Mutating a helical minibinder against a regulator of nucleoside diphosphate kinase

The binder covers a mostly helical surface on the regulator of nucleoside diphosphate kinase from an Ignavibacteriota bacterium, where aromatic side chains lie among charged ones.

Target sequence: MKKSIYITDFDMRRFKWLANNAAKFDELYKKNIYRLEKELEKALIVEPKEIPPSVITMYTTYKIKDLATDKENTYTLVFPFDADTGQNKISILTQIGVSSIGLSSGDVIEFEDASGKRKIEIVEIIYQPEREGLFYS

Starting binder, 78 residues: DEDEDSPADIILFRAYKKWAPLTRRVFNAAMRDDGGGESPEERELMDRIVSLFAYLLVLYRDYRERKRERRRRRRRRR

Computed backbone of the complex, before any changes:
């Protein structure tokens, strides 16, 4: 485990529910729930009011850059109920979503998809609910 | 017709859109208070609602993938 990440206790309780109920999902969702569990092993759990404002929490809007193409995208990290690619709402149960939780500006995620290895930089945290006093989004 | 949703897909889309916000509210309410505020019966009901919606999530994802595939096929035929 290289670096600890900050996760709010509210987000952690919701993530633990997903992990405890993985059997209710298909194999693709199970795979991403497993990845989420691995990311959570390095979590430092804090109350929502104590999360650093630079950290990606659930329902945070953040900008990424694909380092191979320099293309930028803006996403809001959501639970699957709210996923909508047309509104840039990316589910926590996707490879990019799982890899984003707890990261800050300047952090890089690396994963492999059908087109090969990708490196994605977290450029900016545009909106974090906790920074605005919304602790239960 | 490959360009149209089936009657079953329309029902699935409507059910998903109707129940997703409720499911999120139930899920968040249950997780917001980690003690004292809920009976075991209320927590069991929450687990049932969210578990049933987990099934709907899989069906909805598959519908979206089928719709994406239809759009790709239209582009190829042009």

All structures and effects on binding described here come from a computer model, with nothing measured at the bench.

At the start, the binder's first helix runs across target Phe10, Arg13, Arg14, Trp17 and the stretch from Phe79 to Asp82. Its second helix reaches the target segment from Lys24 to Tyr29. Each design mutates the current lead, which is initially the starting binder.

Design 1 combines M31G, F53W, A54L and L57F, and it underperforms in silico. In the current lead, binder Met31 lies against target Phe10, Arg13, Arg14 and Trp17, which glycine has no side chain to do. The other mutations enlarge second-helix residues facing target Phe25, Tyr29, Pro80 and Phe81. The variant cannot be placed reliably, so lost packing and crowding are only possibilities.

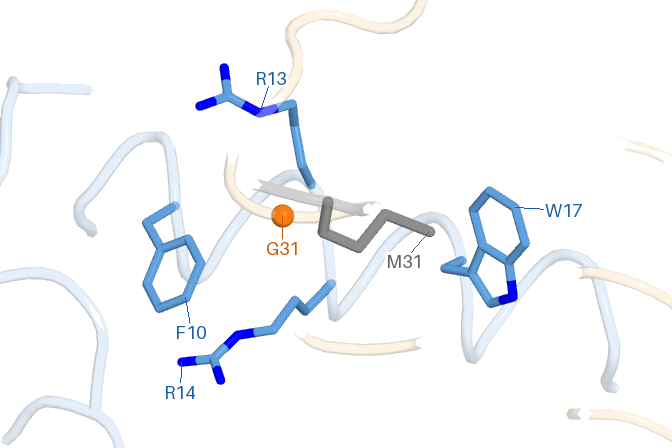
M31G beside target Phe10, Arg13, Arg14 and Trp17, with the old side chain in gray, the new residue in orange and the target residues in blue. In every panel, a dashed line is a polar contact in that particular model; some don't hold up in repeat predictions, and the text doesn't count them.

Design 2, with Y16T, N28D and D34G, is expected to hurt badly. Beforehand, binder Tyr16 hydrogen bonds to the backbone of target Pro80, binder Asn28 touches target Phe10 and hydrogen bonds to Arg14, and the binder's loop residue Asp34 has no lasting contact. No dependable complex emerges, and the three effects cannot be separated.

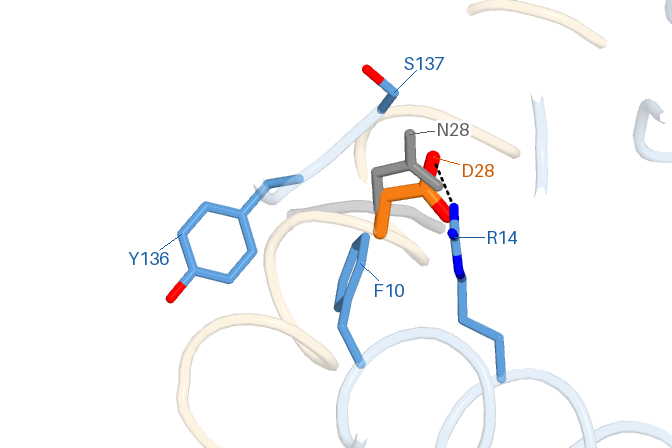
N28D with target Phe10, Arg14, Tyr136 and Ser137.

Design 3 makes the single mutation A54E and underperforms in silico. Ala54, on the binder's second helix, rests against target Phe25. The new binding arrangement is uncertain, but a long, charged side chain probably fits poorly where a methyl group meets an aromatic ring.

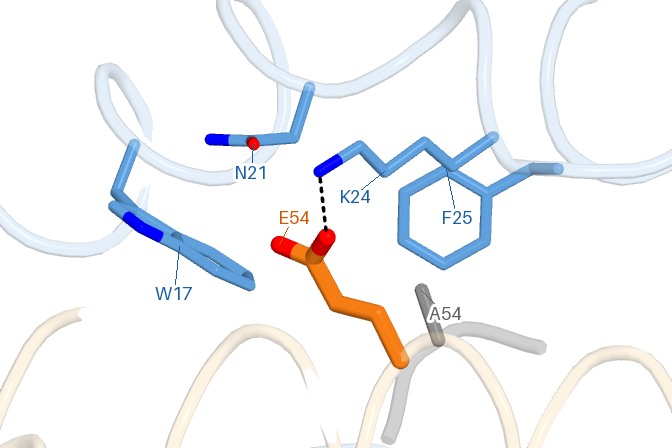
A54E with target Trp17, Asn21, Lys24 and Phe25.

Design 4 brings K17R, V26A and F27M to the first helix, and the set is expected to help. Binder Met27 meets the same target residues as the phenylalanine it replaces: Arg14, Trp17, Phe79 and Phe81. Binder Ala26 now grazes target Trp17, while position 17 of the binder stays out of contact and its Asn28 lets go of target Phe10 and Arg14. Flexible methionine may settle more easily among the rings, though no mutation is isolated. This becomes the current lead.

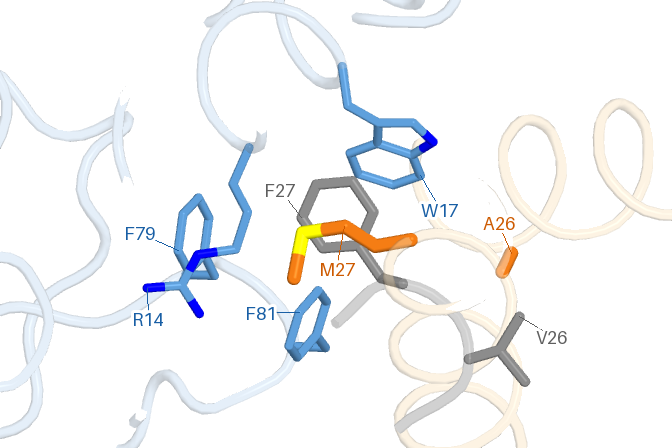
F27M and V26A with target Arg14, Trp17, Phe79 and Phe81.

Design 5 carries T23V, R24L, S51Y and R64Q, and it underperforms severely in silico. In the current lead, binder Thr23 and Arg24 lean on target Phe81, and the arginine forms a salt bridge with target Asp82. Binder Ser51 touches target Lys24, and binder Arg64 hydrogen bonds to target Thr85. Leucine cannot keep the salt bridge, which is one plausible cost, but there is no trustworthy structure to check.

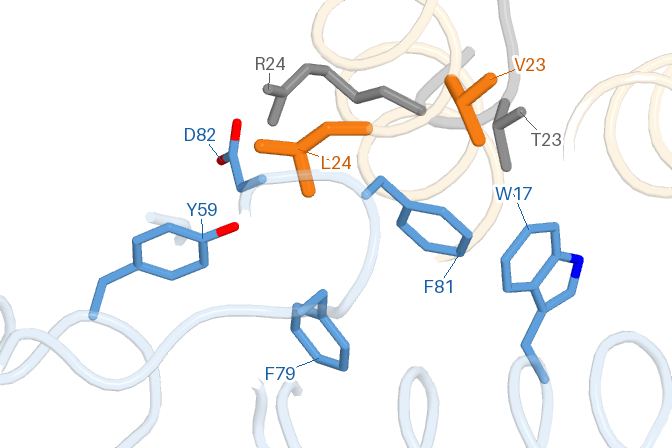
R24L and T23V with target Trp17, Tyr59, Phe79, Phe81 and Asp82.

Design 6 introduces A30Y alone and outperforms the current lead in silico. Ala30, late in the binder's first helix, touches only target Trp17. Tyrosine lies against both Trp17 and Arg13 of the target and adds a backbone hydrogen bond to that arginine. Its broad ring likely suits a surface formed by an indole and a long, positively charged side chain. The mutation is carried forward.

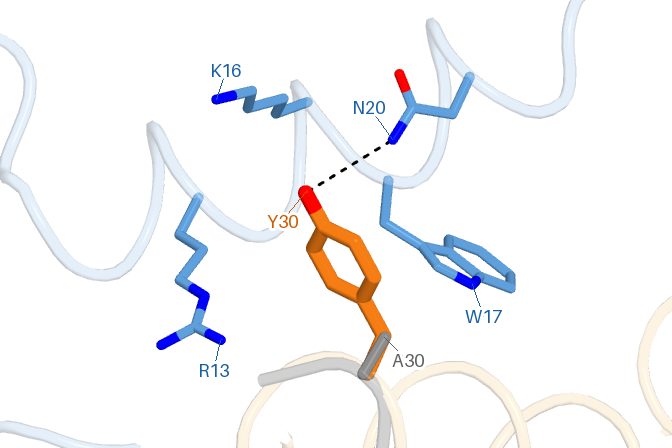
A30Y with target Arg13, Lys16, Trp17 and Asn20.

Design 7 changes the same position with Y30R, which is expected to hurt greatly. Binder Arg30 holds no stable contact, so the tyrosine's interactions with target Arg13 and Trp17 disappear, and the binder shifts on the surface. Length alone is evidently not enough here, and repulsion from target Arg13 may contribute.

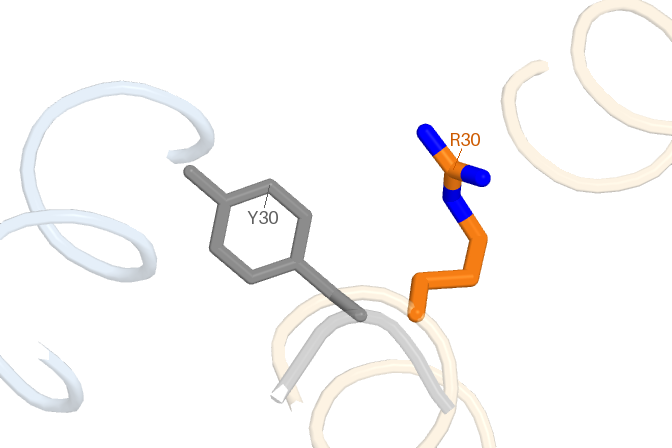
Y30R, with the old binder overlaid on the new pose and no target residue near enough to draw.

Design 8, E44A, performs about the same in silico. Neither side chain at this second-helix position engages the target consistently, which fits the neutral result. The current lead keeps Glu44.

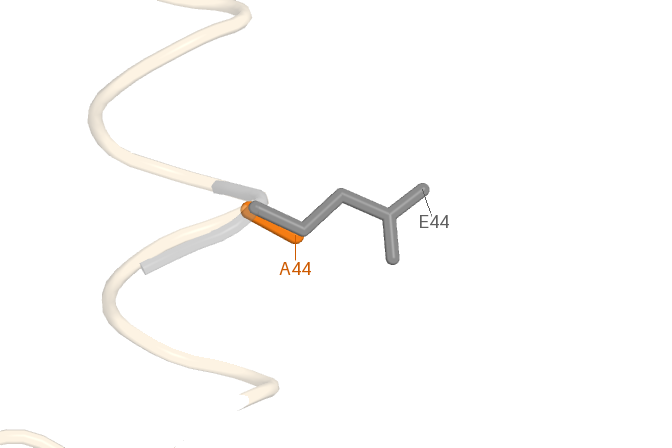
E44A, with no target residue close enough to show.

Design 9 groups T23V, V50Q and S51Y, and it underperforms by a wide margin in silico. In the current lead, binder Thr23 touches target Trp17 and Phe81, binder Val50 meets target Asn21 and Lys24, and binder Ser51 shares that lysine. The variant has no reliable placement. T23V and S51Y also appear in design 5, which casts suspicion on them without singling out either.

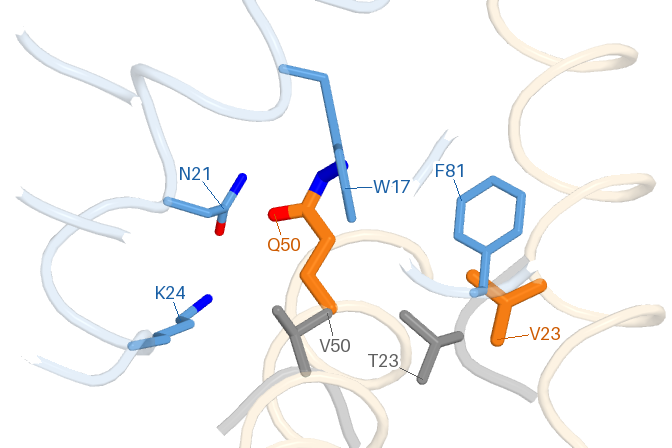
V50Q and T23V with target Trp17, Asn21, Lys24 and Phe81.

In design 10, R24K, Y30R and F53M together are expected to hurt considerably. Binder Lys24 touches target Tyr59 and Phe81 but lacks the arginine's salt bridge to Asp82. Binder Met53 gives up the phenylalanine's contacts with target Pro80 and Phe81, binder Arg30 again finds no partner, and the binder moves. Y30R is very costly by itself, so the price of the other two is unknown.

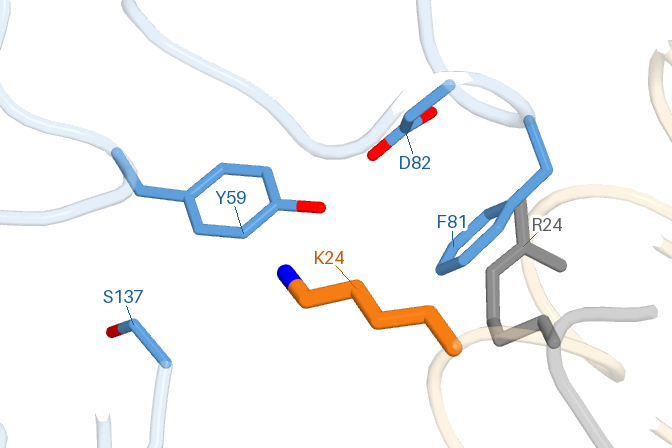
R24K with target Tyr59, Phe81, Asp82 and Ser137.

Design 11 contains M31A, V50I and Y60V, and it underperforms sharply in silico. Binder Ala31 keeps the methionine's partners, target Phe10, Arg13 and Arg14. Binder Ile50 adds target Trp17 and Phe25 to its neighbours, and position 60 remains out of contact. These contacts do not explain the drop. A possible clue lies next door, where binder Tyr30 loses its packing and hydrogen bond with target Arg13.

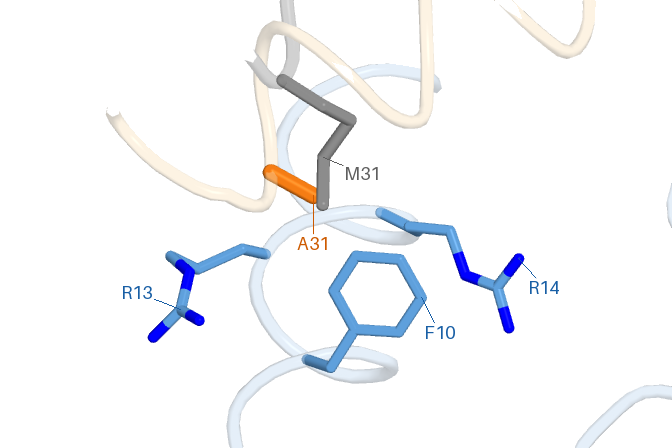
M31A with target Phe10, Arg13 and Arg14.

Design 12 applies M27F, D33P and S51A, a combination expected to hurt badly. The restored binder Phe27 touches target Arg14, Trp17 and Phe81 but misses Phe79. In the binder's loop, Pro33 trades a backbone hydrogen bond to target Arg13 for contact with Tyr136, while binder Ala51 still meets target Lys24. Binder Tyr30 also loses its hydrogen bond to target Arg13, so a looser hold on that arginine may again be involved.

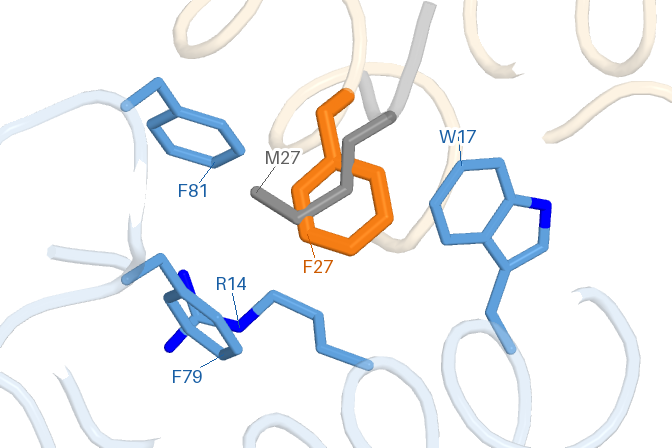
M27F with target Arg14, Trp17, Phe79 and Phe81.

Design 13 combines F13V, Y16T, R43K and V58G, and it outperforms the current lead in silico. Binder positions 13 and 43 have no lasting contact before or after. Binder Thr16 drops the tyrosine's hydrogen bond to target Pro80, and binder Gly58 only brushes target Asp26 and Tyr29, where valine rests on Asp26. Binder Val50 regains target Trp17, but the contacts offer no clear reason for the gain. Y16T, also present in design 2, is evidently tolerated in this setting. All four mutations are carried forward.

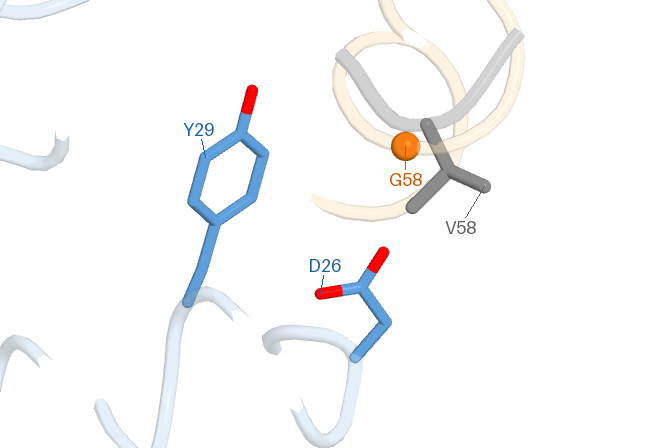
V58G with target Asp26 and Tyr29.

Design 14, with A20E, M27R, Y30S and R64Y, is expected to hurt severely. In the current lead, binder Ala20 sits on target Phe81, binder Met27 and Tyr30 share target Trp17, and binder Arg64 hydrogen bonds to target Thr85. No convincing complex is predicted. Putting charges against the aromatic patch and removing the tyrosine ring are both plausible causes.

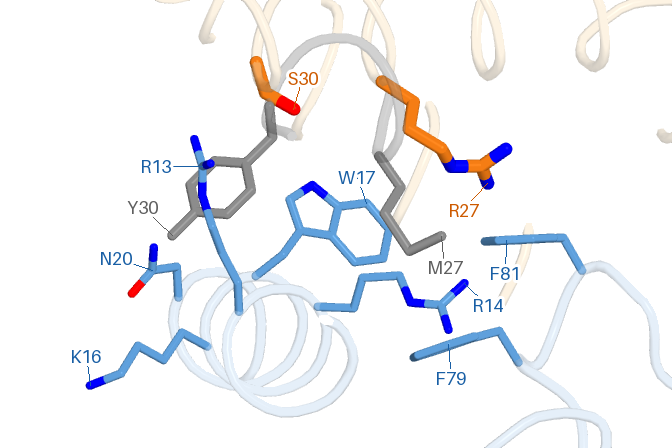
M27R and Y30S, overlaid on the earlier pose, with target Arg13, Arg14, Trp17, Phe79 and Phe81.

Design 15 makes the mutation R68A and is expected to change little. Position 68, far along the binder's second helix, has no persistent contact as arginine or alanine, so its charge seems dispensable. The current lead stays as it is.

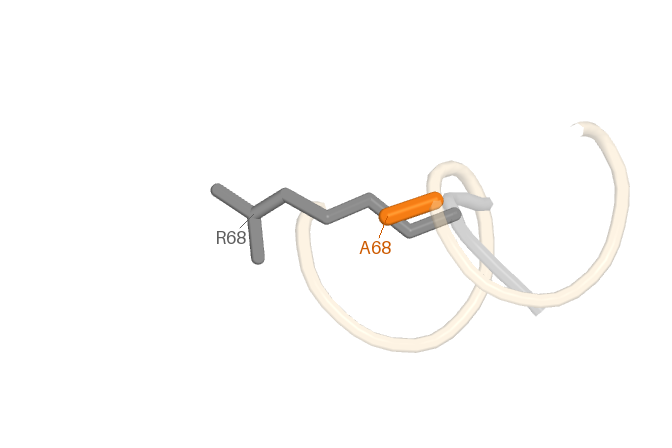
R68A, with no target residue within drawing range.

Design 16 carries R24I, V50W, S51Q and R61L, and it underperforms heavily in silico. Binder Arg24 and Arg61 form salt bridges with target Asp82 and Asp26, respectively, and neither hydrophobic replacement can do so. Binder positions 50 and 51 also grow where they face target Lys24. With no dependable placement, lost charge pairing and crowding cannot be told apart.

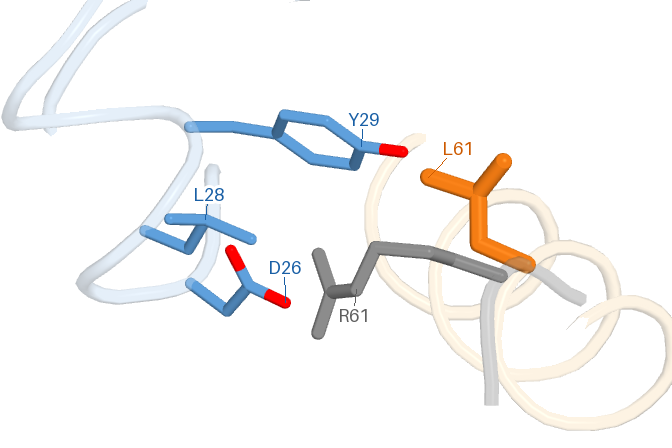
R61L, overlaid on the earlier pose, with target Asp26, Leu28 and Tyr29.

In design 17, A15S, S51A and L52R are expected to hurt a great deal. Of the three original binder residues, only Ser51 is in steady contact, with target Lys24, and the variant's binding arrangement is unresolved. Alanine keeps that contact in design 12, so the contacts explain little. Arginine in place of Leu52 might disturb packing between the binder's own helices.

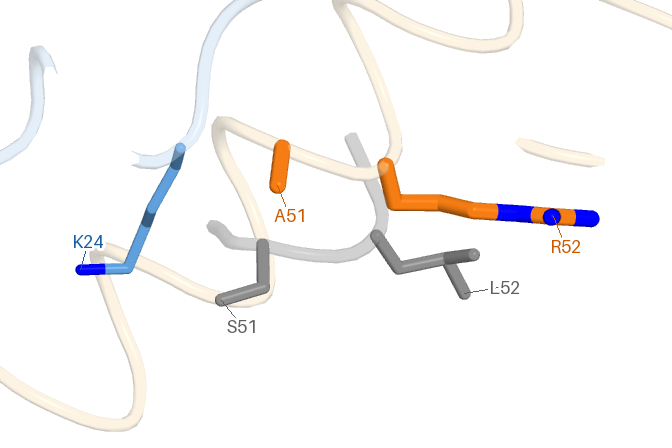
S51A and L52R, overlaid on the earlier pose, with target Lys24.

Design 18 groups S6T, R14A and R78Q, and it comes out roughly level in silico. None of these binder positions holds on to the target before or after. Binder Asp33 gains a backbone hydrogen bond to target Arg13 without evident benefit, and the mutations are not kept.

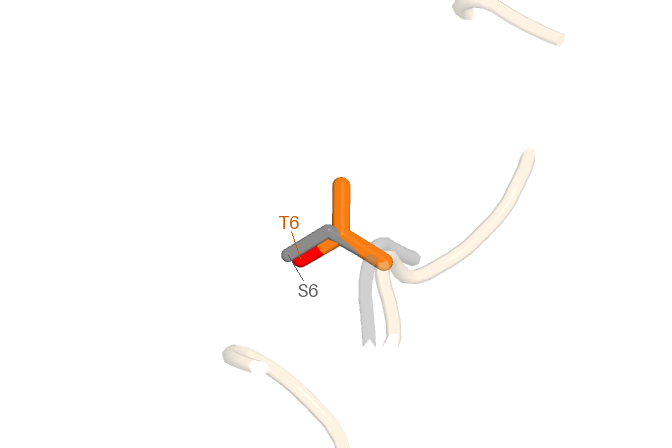
S6T, with no target residue near enough to appear.

The best design overall is design 13, which carries F13V, Y16T, K17R, V26A, F27M, A30Y, R43K and V58G. It far outperforms the starting binder in silico, and its interface is predicted with confidence.

Final sequence: DEDEDSPADIILVRATRKWAPLTRRAMNAYMRDDGGGESPEEKELMDRIVSLFAYLLGLYRDYRERKRERRRRRRRRR

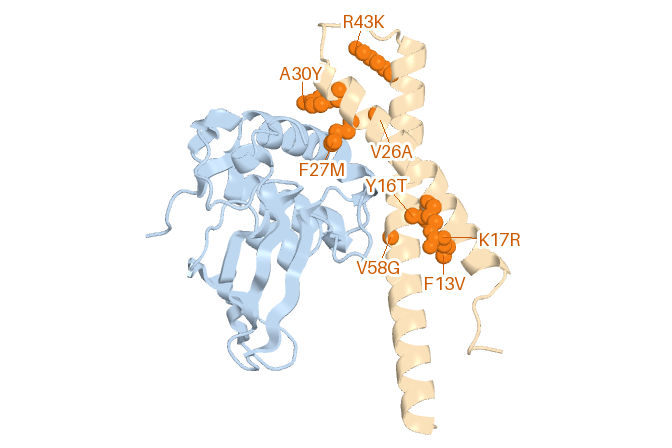
The whole final complex, with the target in pale blue, the binder in pale orange and the side chains that differ from the start as orange spheres.

The predictions favor a binder that covers target Trp17, Phe79 and Phe81 with mostly uncharged side chains. On the binder's first helix, that means small residues at 20 and 23, methionine at 27, and tyrosine at 30 reaching from target Trp17 to Arg13. The tyrosine has the firmest support, because single mutations test both its arrival and its replacement. Beside it, binder Met31 covers target Phe10, Arg13 and Arg14. On the second helix, binder Phe53 and Leu57 supply hydrophobic contact around target Pro80, while the binder's compact Val50, Ser51 and Ala54 fit against target Lys24 and its neighbours.

Around this core, the favored design pairs opposite charges: binder Arg24 and Arg61 with target Asp82 and Asp26, and binder Asp33 and Asp47 with target Arg13 and Lys24. Binder Arg64 adds a hydrogen bond to target Thr85. None of these pairs is tested alone.

The predictions argue most directly against arginine at binder position 30 and glutamate at 54. With less certainty, since the mutations come in groups, they also disfavor charges at 20 and 27, shrinking Met31, enlarging positions 50 and 51, and removing the salt-bridging arginines. Charged binder residues with no target contact, such as Glu44 and Arg68, can become alanine with little predicted effect.